Engineer: The target is a NIL domain-containing protein from Zeaxanthinibacter.

Target sequence: MKVLAHVKDFSSISDKMKIQRNLSKIMNVRILDSDLHTQALTILCGNEFALEQAIRELDRIGLPATFQVLNGQKRSSERSPQPVI

Starting nanobody: QVQLQESGGGLVQPGGSLRLSCAASGLPFSLLIMGWFRQAPGKEREFVAMILLGGSTTDYADSVKGRFTISRDNGKNTVYLQMDSLKPEDTAVYYCAASTIYTPRRRRPESYDSWGQGTQVTVSS

A model of the two together, with the target as the first chain:
């Protein structure tokens, strides 16, 4: 599955190298692209366990991200998803 | 669109146990972050627990840590909340929540885009 990650604190080449070094250790995770200007990563995850590991690793190294699976279906993100009771 | 249905709520004595279930449909369950929230009368909805995709990563509110256990069965499209050592202050409507967007602020209700109808848990004094 292809996954888009927005890394809020991705602000330097040092951060880029840190992300590359630490995500490259994860089985079934491959970085397709990283863009410092948009603070975005595009990764391939072989399964849900690989994606969970990528989420945890970015949290661990202080570069937490918002992740969205890109399975050819476009979905609008809800900023306030709560139905009011 | 994800549809969530809670079950297993009810009336229980202090110190008792309940197991809540939440069945999910409409999207691949293994790609959902799942959470439990609760709302007591007159209070805001508060975080209880969350579990990531594969089930090895969990988080709990301090008030329930050590007493509640979240788990998931991706084969049955179901998330569970085992509640042990129940207290009167655990009385609330419990809501199952899901998201396909994985944010760092997983304790916040706004990080979840799908919600169940809720199940009442009452711990009588």
């Amino acid at each position: 599955m292809k996954v888009l990650a927005h890394v809020k604190d991705f602000s330097s080449i040092s951060d880029k190298m840190k992300i590359q070094r630490n995500l490259s250790k994860i089985m079934n995770v491959r970085i397709l692209d990283s863009d410092l200007h948009t603070q975005a990563l595009t990764i391939l995850c072989g399964n849900e366990f690989a994606l969970e590991q990528a989420i945890r690793e970015l949290d661990r190294i202080g570069l937490p991200a918002t992740f969205q699976v890109l399975n050819g279906q476009k979905r609008s993100s809800e900023r306030s998803p709560q139905p009011v009771i | 669109q994800v549809q969530l249905q809670e079950s297993g709520g009810g009336l229980v004595q202090p110190g008792g146990s309940l197991r809540l279930s939440c069945a999910a449909s409409g999207l691949p369950f293994s790609l959902l972050i799942m959470g439990w929230f609760r709302q007591a009368p007159g209070k805001e909805r508060e975080f209880v627990a969350m579990i990531l995709l594969g089930g090895s990563t969990t988080d709990y509110a301090d008030s329930v840590k050590g007493r509640f256990t979240i788990s998931r069965d991706n084969g049955k499209n179901t998330v569970y909340l085992q509640m042990d050592s129940l207290k009167p202050e655990d009385t609330a409507v419990y809501y199952c929540a899901a998201s396909t967007i994985y944010t760092p602020r997983r304790r916040r209700p706004e990080s979840y885009d799908s919600w169940g109808q809720g199940t009442q848990v009452t711990v009588s004094s």

Analyst: All structures and binding effects here are model predictions, so experiments might show something different.

Engineer: In the first round, how would binding shift if the binder took on S56R?

Analyst: It is predicted to weaken sharply. In CDR2, the binder's S56 hydrogen-bonds to target E52 through both backbone and side chain. Arginine removes the hydroxyl, but no reliable pose emerges to show what it does instead.

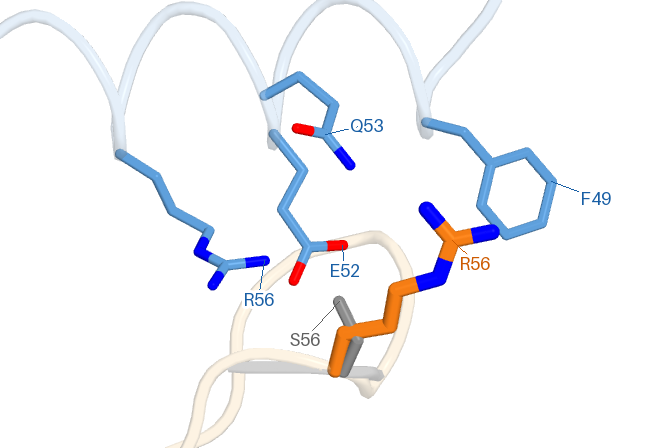
S56R overlaid on the earlier pose, with the old side chain gray, the new one orange, and target F49, E52, Q53 and R56 blue. Only one of the repeated predictions is pictured each time, with dashes for its possible hydrogen bonds; a bond that most other predictions lack is treated as absent in the text.

Engineer: Does I101F compromise recognition of the target?

Analyst: Yes, predicted recognition suffers. The binder's I101, in CDR3, only grazes target T66 and F67. A bulky ring may fit poorly there, though the variant's placement is too uncertain to tell.

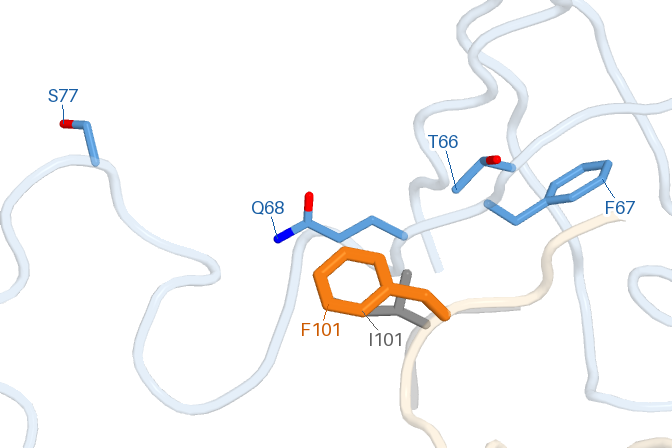
I101F beside target T66, F67, Q68 and S77.

Engineer: If the incumbent acquires D113Q, which direction would binding move?

Analyst: Far upward in the predictions, making this the incumbent. Neither residue at this CDR3 position keeps a stable hold on the target, so contacts don't explain why removing the negative charge helps.

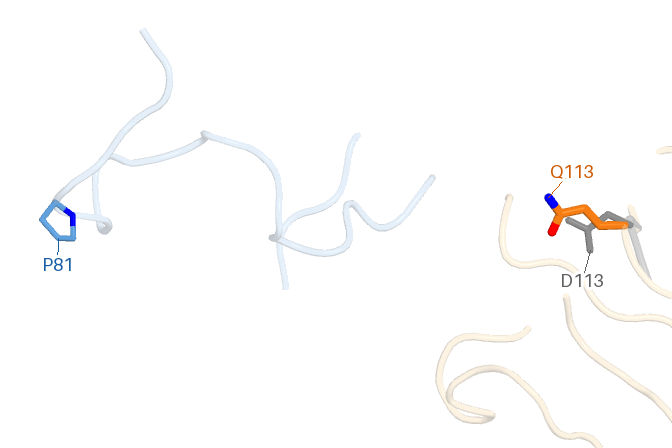
D113Q with target P81.

Engineer: Does I101T bring stronger binding than the incumbent's?

Analyst: No, modelled binding weakens greatly. The binder's isoleucine brushes target T66, F67 and Q68, while threonine brushes only the first two. With phenylalanine also losing, the position may prefer a medium-sized hydrophobic side chain.

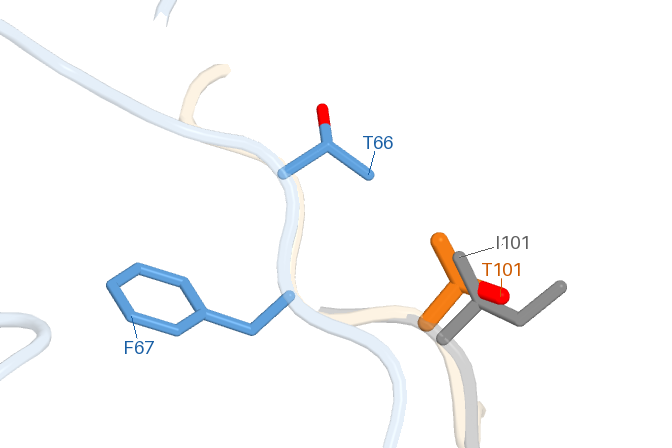
I101T near target T66 and F67, with the old binder overlaid on the new pose.

Engineer: Quick check on T100V: gain, loss, or wash?

Analyst: A large predicted loss. The binder's T100, in CDR3, makes only glancing contact with target F67 and Q68, and the variant cannot be placed reliably. Valine is nearly the same shape, which suggests the hydroxyl matters, perhaps to the loop's conformation.

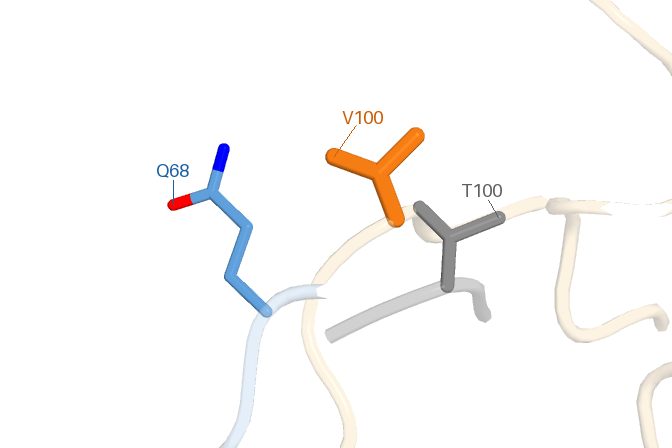
T100V beside target Q68.

Engineer: How would binding shift with S30H+S56R?

Analyst: It is predicted to strengthen, and both edits join the incumbent. In CDR1, H30 rests against target E48 as serine did. The binder's R56 gives up serine's side-chain hydrogen bonds to target E52 and R56, keeps the backbone bond to E52, and lies against target F49. Binder L53 also gains contact with E52.

S56R lost in the first round, but H30 and Q113 are now both present, so no single edit can take the credit.

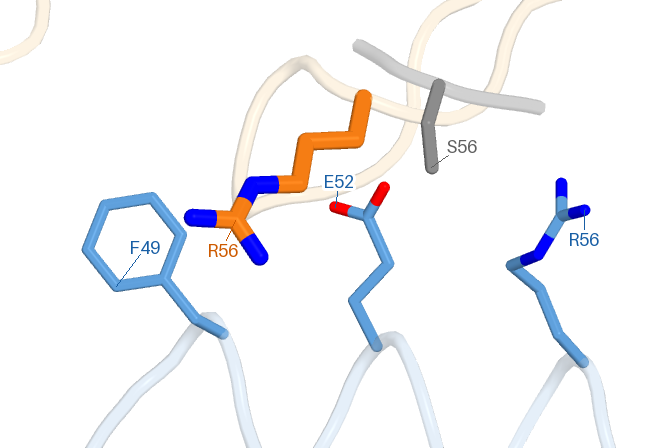
S56R among target F49, E52 and R56.

Engineer: Does L52F+L53F compromise recognition?

Analyst: Yes, computed recognition declines. Between them, these CDR2 leucines cover E48, L51, E52 and I55 on the target's helix. With two rings the binder shifts: F52 meets target E48, L51 and E52, while F53 meets M1, E48 and V69. Binder G54's backbone bond moves from E52 to E48, and CDR1 loses contacts. The pair may be too bulky for the original seat.

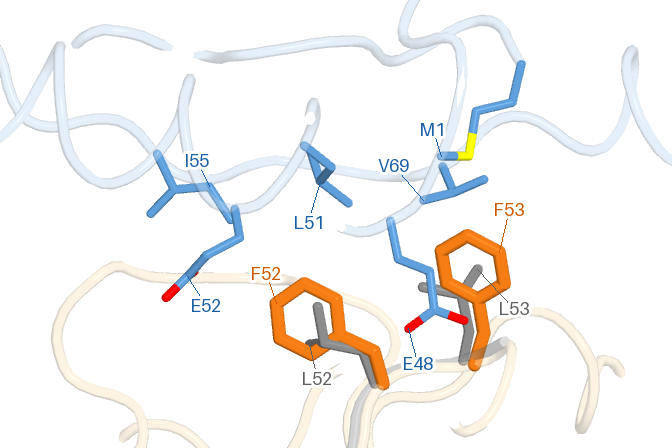
L52F+L53F with target M1, E48, L51, E52, I55 and V69, the old binder overlaid on the new pose.

Engineer: Suppose the incumbent acquires P28E+Y102Q. Which way would binding move?

Analyst: Steeply downward, by prediction. Binder position 28, in CDR1, has no lasting target contact before or after. In CDR3, Y102 nestles against target L51, I55 and F67 and forms a backbone-to-backbone hydrogen bond with F67. Glutamine keeps only that bond. Lost hydrophobic packing is the likely cause, though the edits aren't separated.

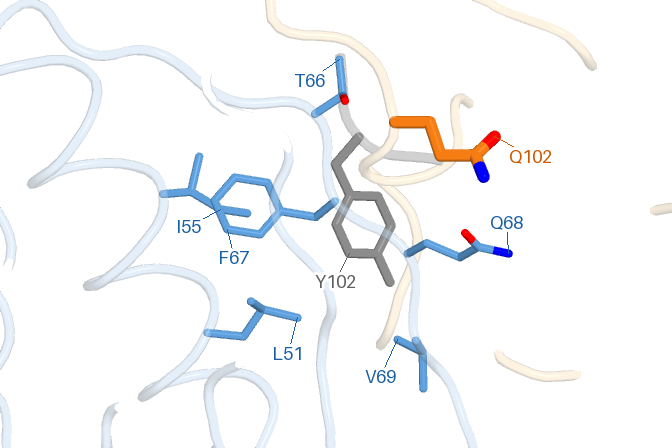
Y102Q with target L51, I55, F67 and neighbouring strand residues.

Engineer: Does Y102L bind more strongly than the incumbent?

Analyst: No, it is expected to bind much more weakly. Leucine retains target I55, F67 and the backbone bond but loses L51. The binder also moves, with CDR2 turning toward target E48 and CDR1 losing contacts. Hydrophobicity alone seems insufficient without the ring's size and shape.

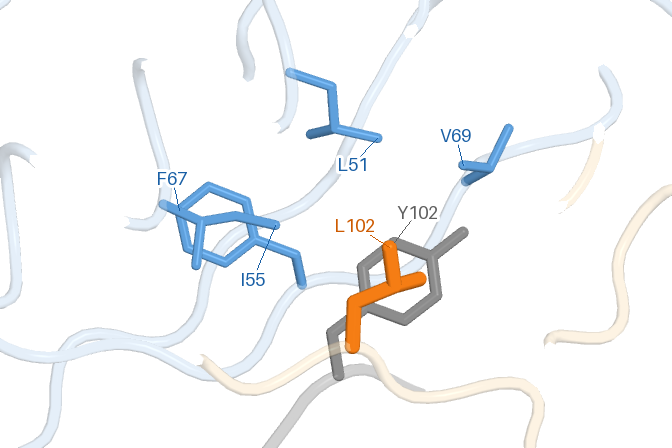
Y102L beside target L51, I55, F67 and V69.

Engineer: L53Y: gain, loss, or wash?

Analyst: A predicted gain, and it is carried forward. The binder's leucine touches target E48, L51 and E52, whereas tyrosine settles against L51 and I55, the nonpolar part of that helix, which plausibly suits a ring. Elsewhere, binder I101 gains packing with target Q68, and Y102 lets go of L51.

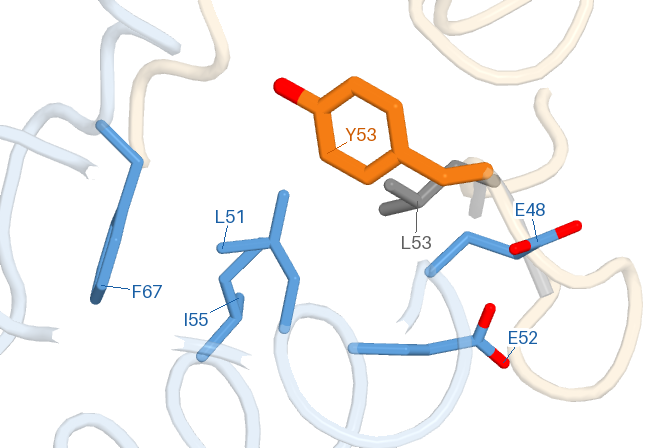
L53Y among target E48, L51, E52, I55 and F67.

Engineer: How would binding shift if the binder took on Y53I?

Analyst: It would weaken greatly, the predictions say. Isoleucine keeps target L51 but trades I55 for E48, much like the earlier leucine. The shorter, branched side chain apparently cannot span both hydrophobic residues.

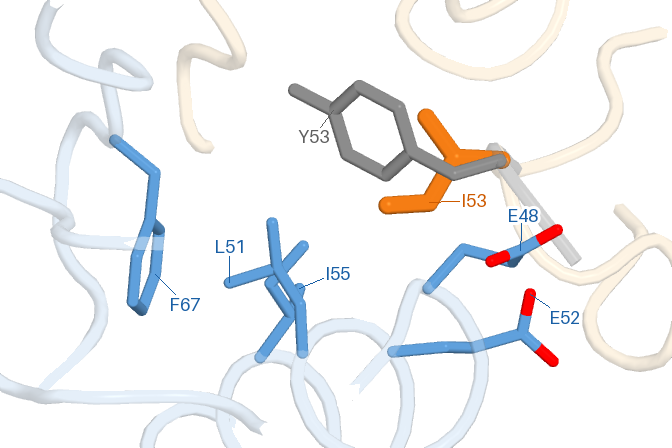
Y53I among target E48, L51, E52, I55 and F67.

Engineer: Does R56N in the binder compromise recognition?

Analyst: Yes, severely, as modelled. Arginine's packing against target F49 and its backbone bond to E52 give way to a backbone bond to E48. The binder repositions, and its L31 leaves target M1 and V69 for N71. Asparagine may be too short and polar to cover F49.

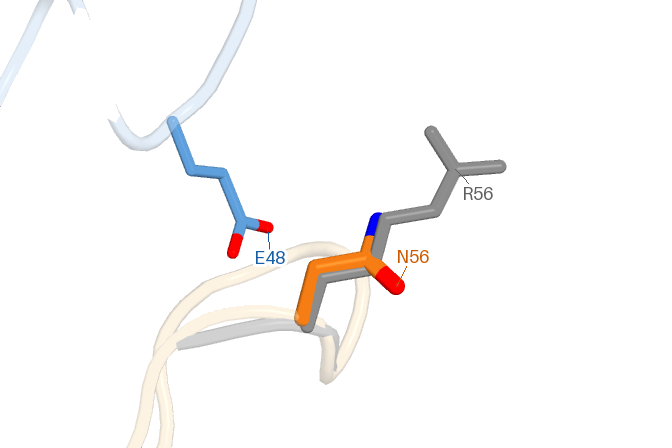
R56N near target E48, with the old binder overlaid on the new pose.

Engineer: If the incumbent acquires R56L, where would binding go?

Analyst: Predicted binding stays about flat, so the incumbent keeps arginine. Leucine preserves the contact with target F49 and the backbone bond to E52, and also leans on E52. This suggests that arginine contributes through its hydrocarbon stem and that its charge is dispensable.

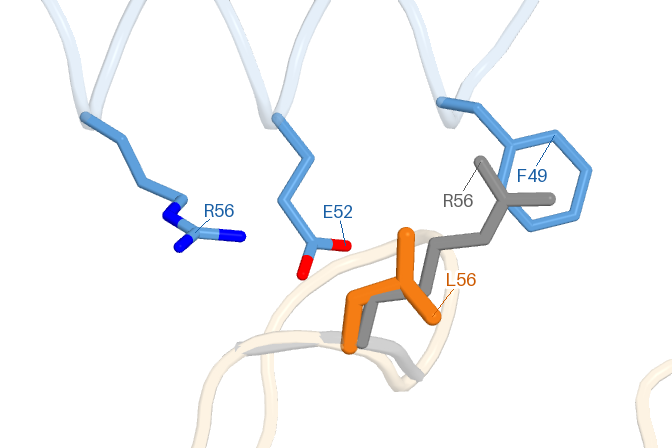
R56L beside target F49, E52 and R56.

Engineer: Does P104N bring about stronger binding than the incumbent's?

Analyst: No, computed binding is far weaker. In CDR3, P104 sits against the target loop at P64 and A65. Asparagine instead contacts and hydrogen-bonds to target D59, and the pose changes, pulling binder L31 off M1 and V69. The new bond seems a poor substitute for proline's fit and rigidity.

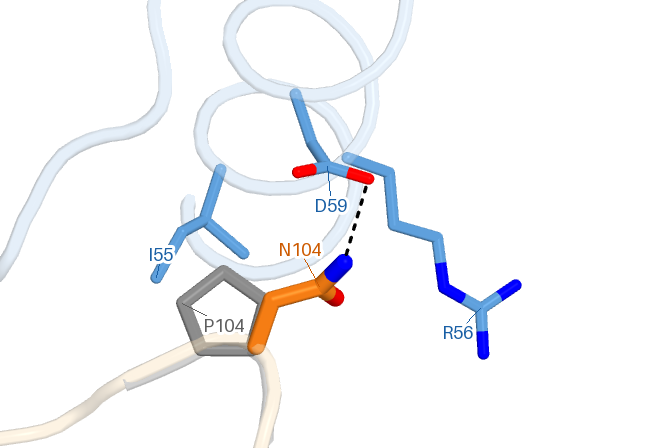
P104N with target I55, R56 and D59, the old binder overlaid on the new pose.

Engineer: Quick check on G54D+P104S: gain, loss, or wash?

Analyst: A heavy predicted loss. In CDR2, G54's backbone bonds to target E52, whereas D54 bonds to and presses against E48, bringing two negative charges together. Binder S104 leaves target P64 and A65 for I55 and a hydrogen bond to D59, and the binder shifts. Charge repulsion, the missing proline, or both could be responsible.

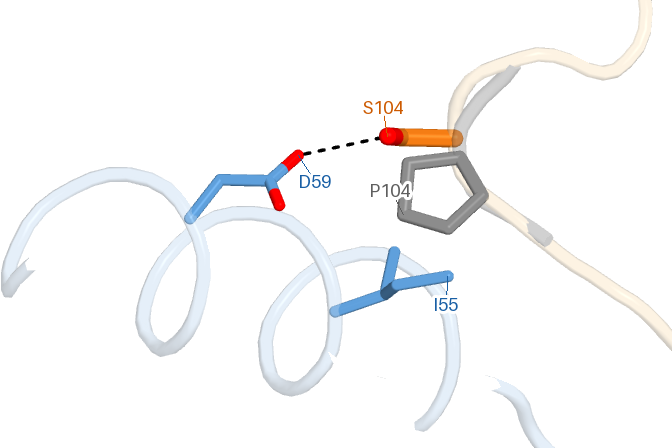
P104S with target I55 and D59, the old binder overlaid on the new pose.

Engineer: How would binding respond to L31F+R56Q?

Analyst: It is expected to weaken sharply. The binder's L31, in CDR1, lies against target M1 and V69, and its R56 covers target F49. One edit adds bulk and the other shortens the nonpolar stem, but without a trustworthy pose the contacts cannot apportion blame.

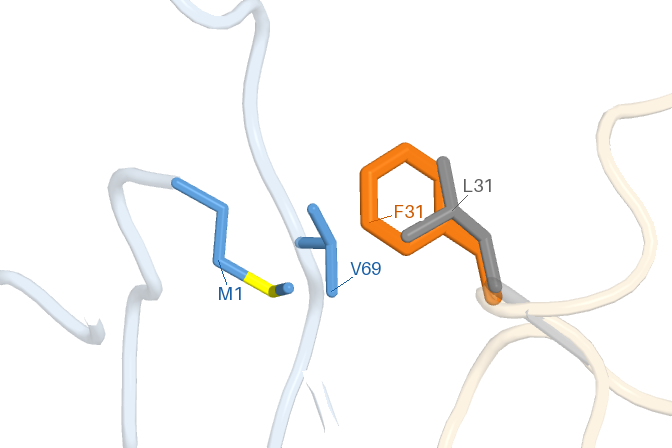
L31F overlaid on the earlier pose, near target M1 and V69.

Engineer: Does Y102E compromise recognition?

Analyst: Yes, predicted recognition falls steeply. The incumbent's tyrosine rests on target I55 and F67, and the glutamate variant finds no dependable placement. Burying a carboxylate against those hydrophobic residues would probably be costly.

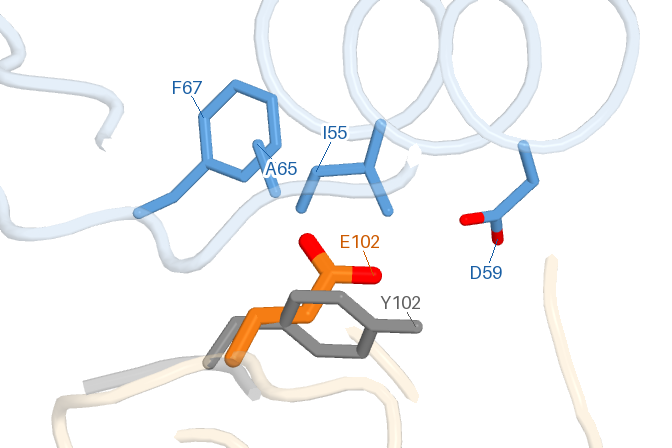
Y102E overlaid on the earlier pose, with target I55, D59, A65 and F67.

Engineer: Suppose the incumbent acquires R56G. Which direction would binding move?

Analyst: Far downward, as modelled. Glycine has no side chain to lay on target F49, and its backbone bonds to E48 instead of E52, as asparagine's did. Binder T57 also loses its packing against target R56. Lost nonpolar surface and added flexibility may both contribute.

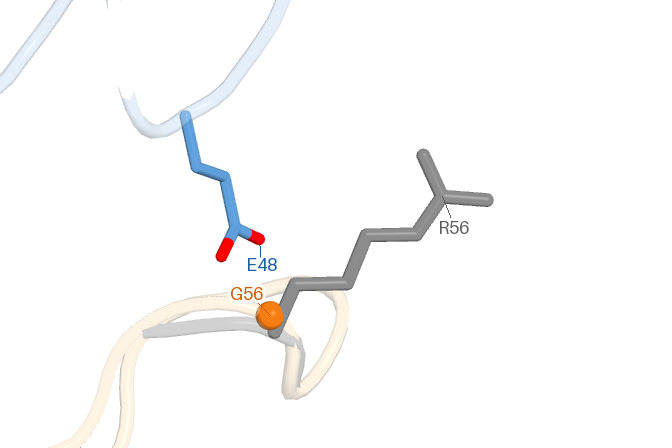
R56G near target E48, with the old binder overlaid on the new pose.

Engineer: Does Y102K give stronger binding than the incumbent's?

Analyst: No, predicted binding is much weaker. Lysine removes the ring that meets target I55 and F67, and its own contacts remain uncertain. With glutamine, leucine and glutamate variants also losing, this site appears to favor tyrosine's broad, uncharged face.

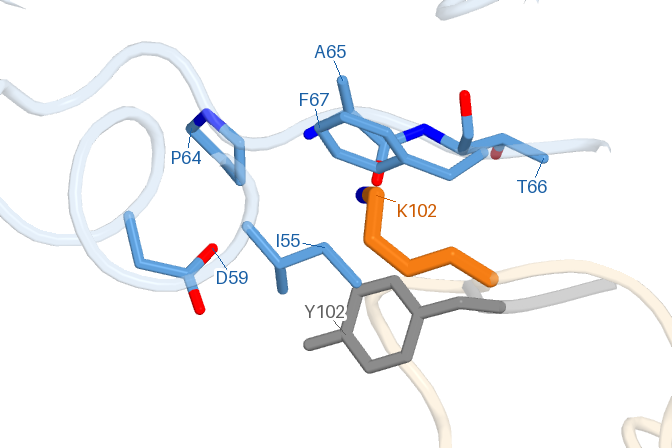
Y102K overlaid on the earlier pose, with target I55, D59, P64, A65, T66 and F67.

Engineer: Which design comes out best overall?

Analyst: The one carrying S30H+L53Y+S56R+D113Q. It is predicted to bind far better than the start, and its interface is modelled with confidence.

Final sequence: QVQLQESGGGLVQPGGSLRLSCAASGLPFHLLIMGWFRQAPGKEREFVAMILYGGRTTDYADSVKGRFTISRDNGKNTVYLQMDSLKPEDTAVYYCAASTIYTPRRRRPESYQSWGQGTQVTVSS

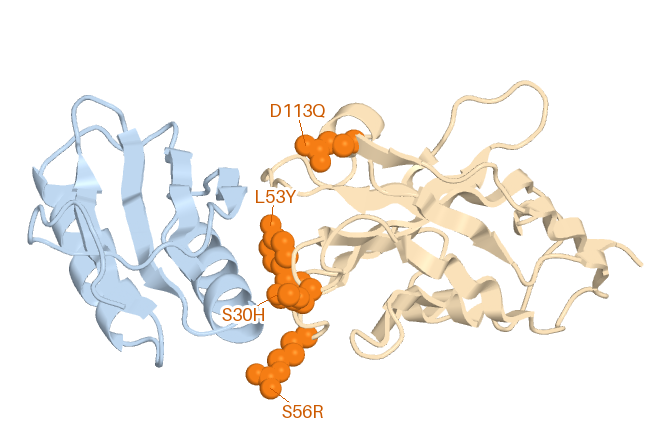
The whole final complex, with the target pale blue, the binder pale orange, and side chains that differ from the start as orange spheres.

Engineer: What does this target want from a binder?

Analyst: The predictions favor a CDR2 wrapped around target E52, with backbone hydrogen bonds from binder positions 54 to 57 and another from T57's hydroxyl. Packing surrounds that anchor: leucine at 52 against target E52 and I55, tyrosine at 53 across L51 and I55, and arginine or leucine at 56 on F49. Arginine's value depends on context, since it loses in the starting sequence.

In CDR3, they favor isoleucine at 101 against target Q68, tyrosine at 102 on I55 and F67, and proline at 104 against P64 and A65. Threonine at 100 and glutamine at 113 are also preferred, for reasons the contacts leave open. Binder L31 on target M1 and V69, framework N74's hydrogen bond to target E48, and R106's salt bridge to target D59 complete the interface, though none is tested alone.

The predictions argue against replacing binder Y102 or P104, putting isoleucine at 53, using glycine or asparagine at 56, or pairing phenylalanines at 52 and 53. An acidic side chain beside target E48 is also suspect, and a CDR2 that slides from E52 toward E48 repeatedly accompanies weaker predicted binding.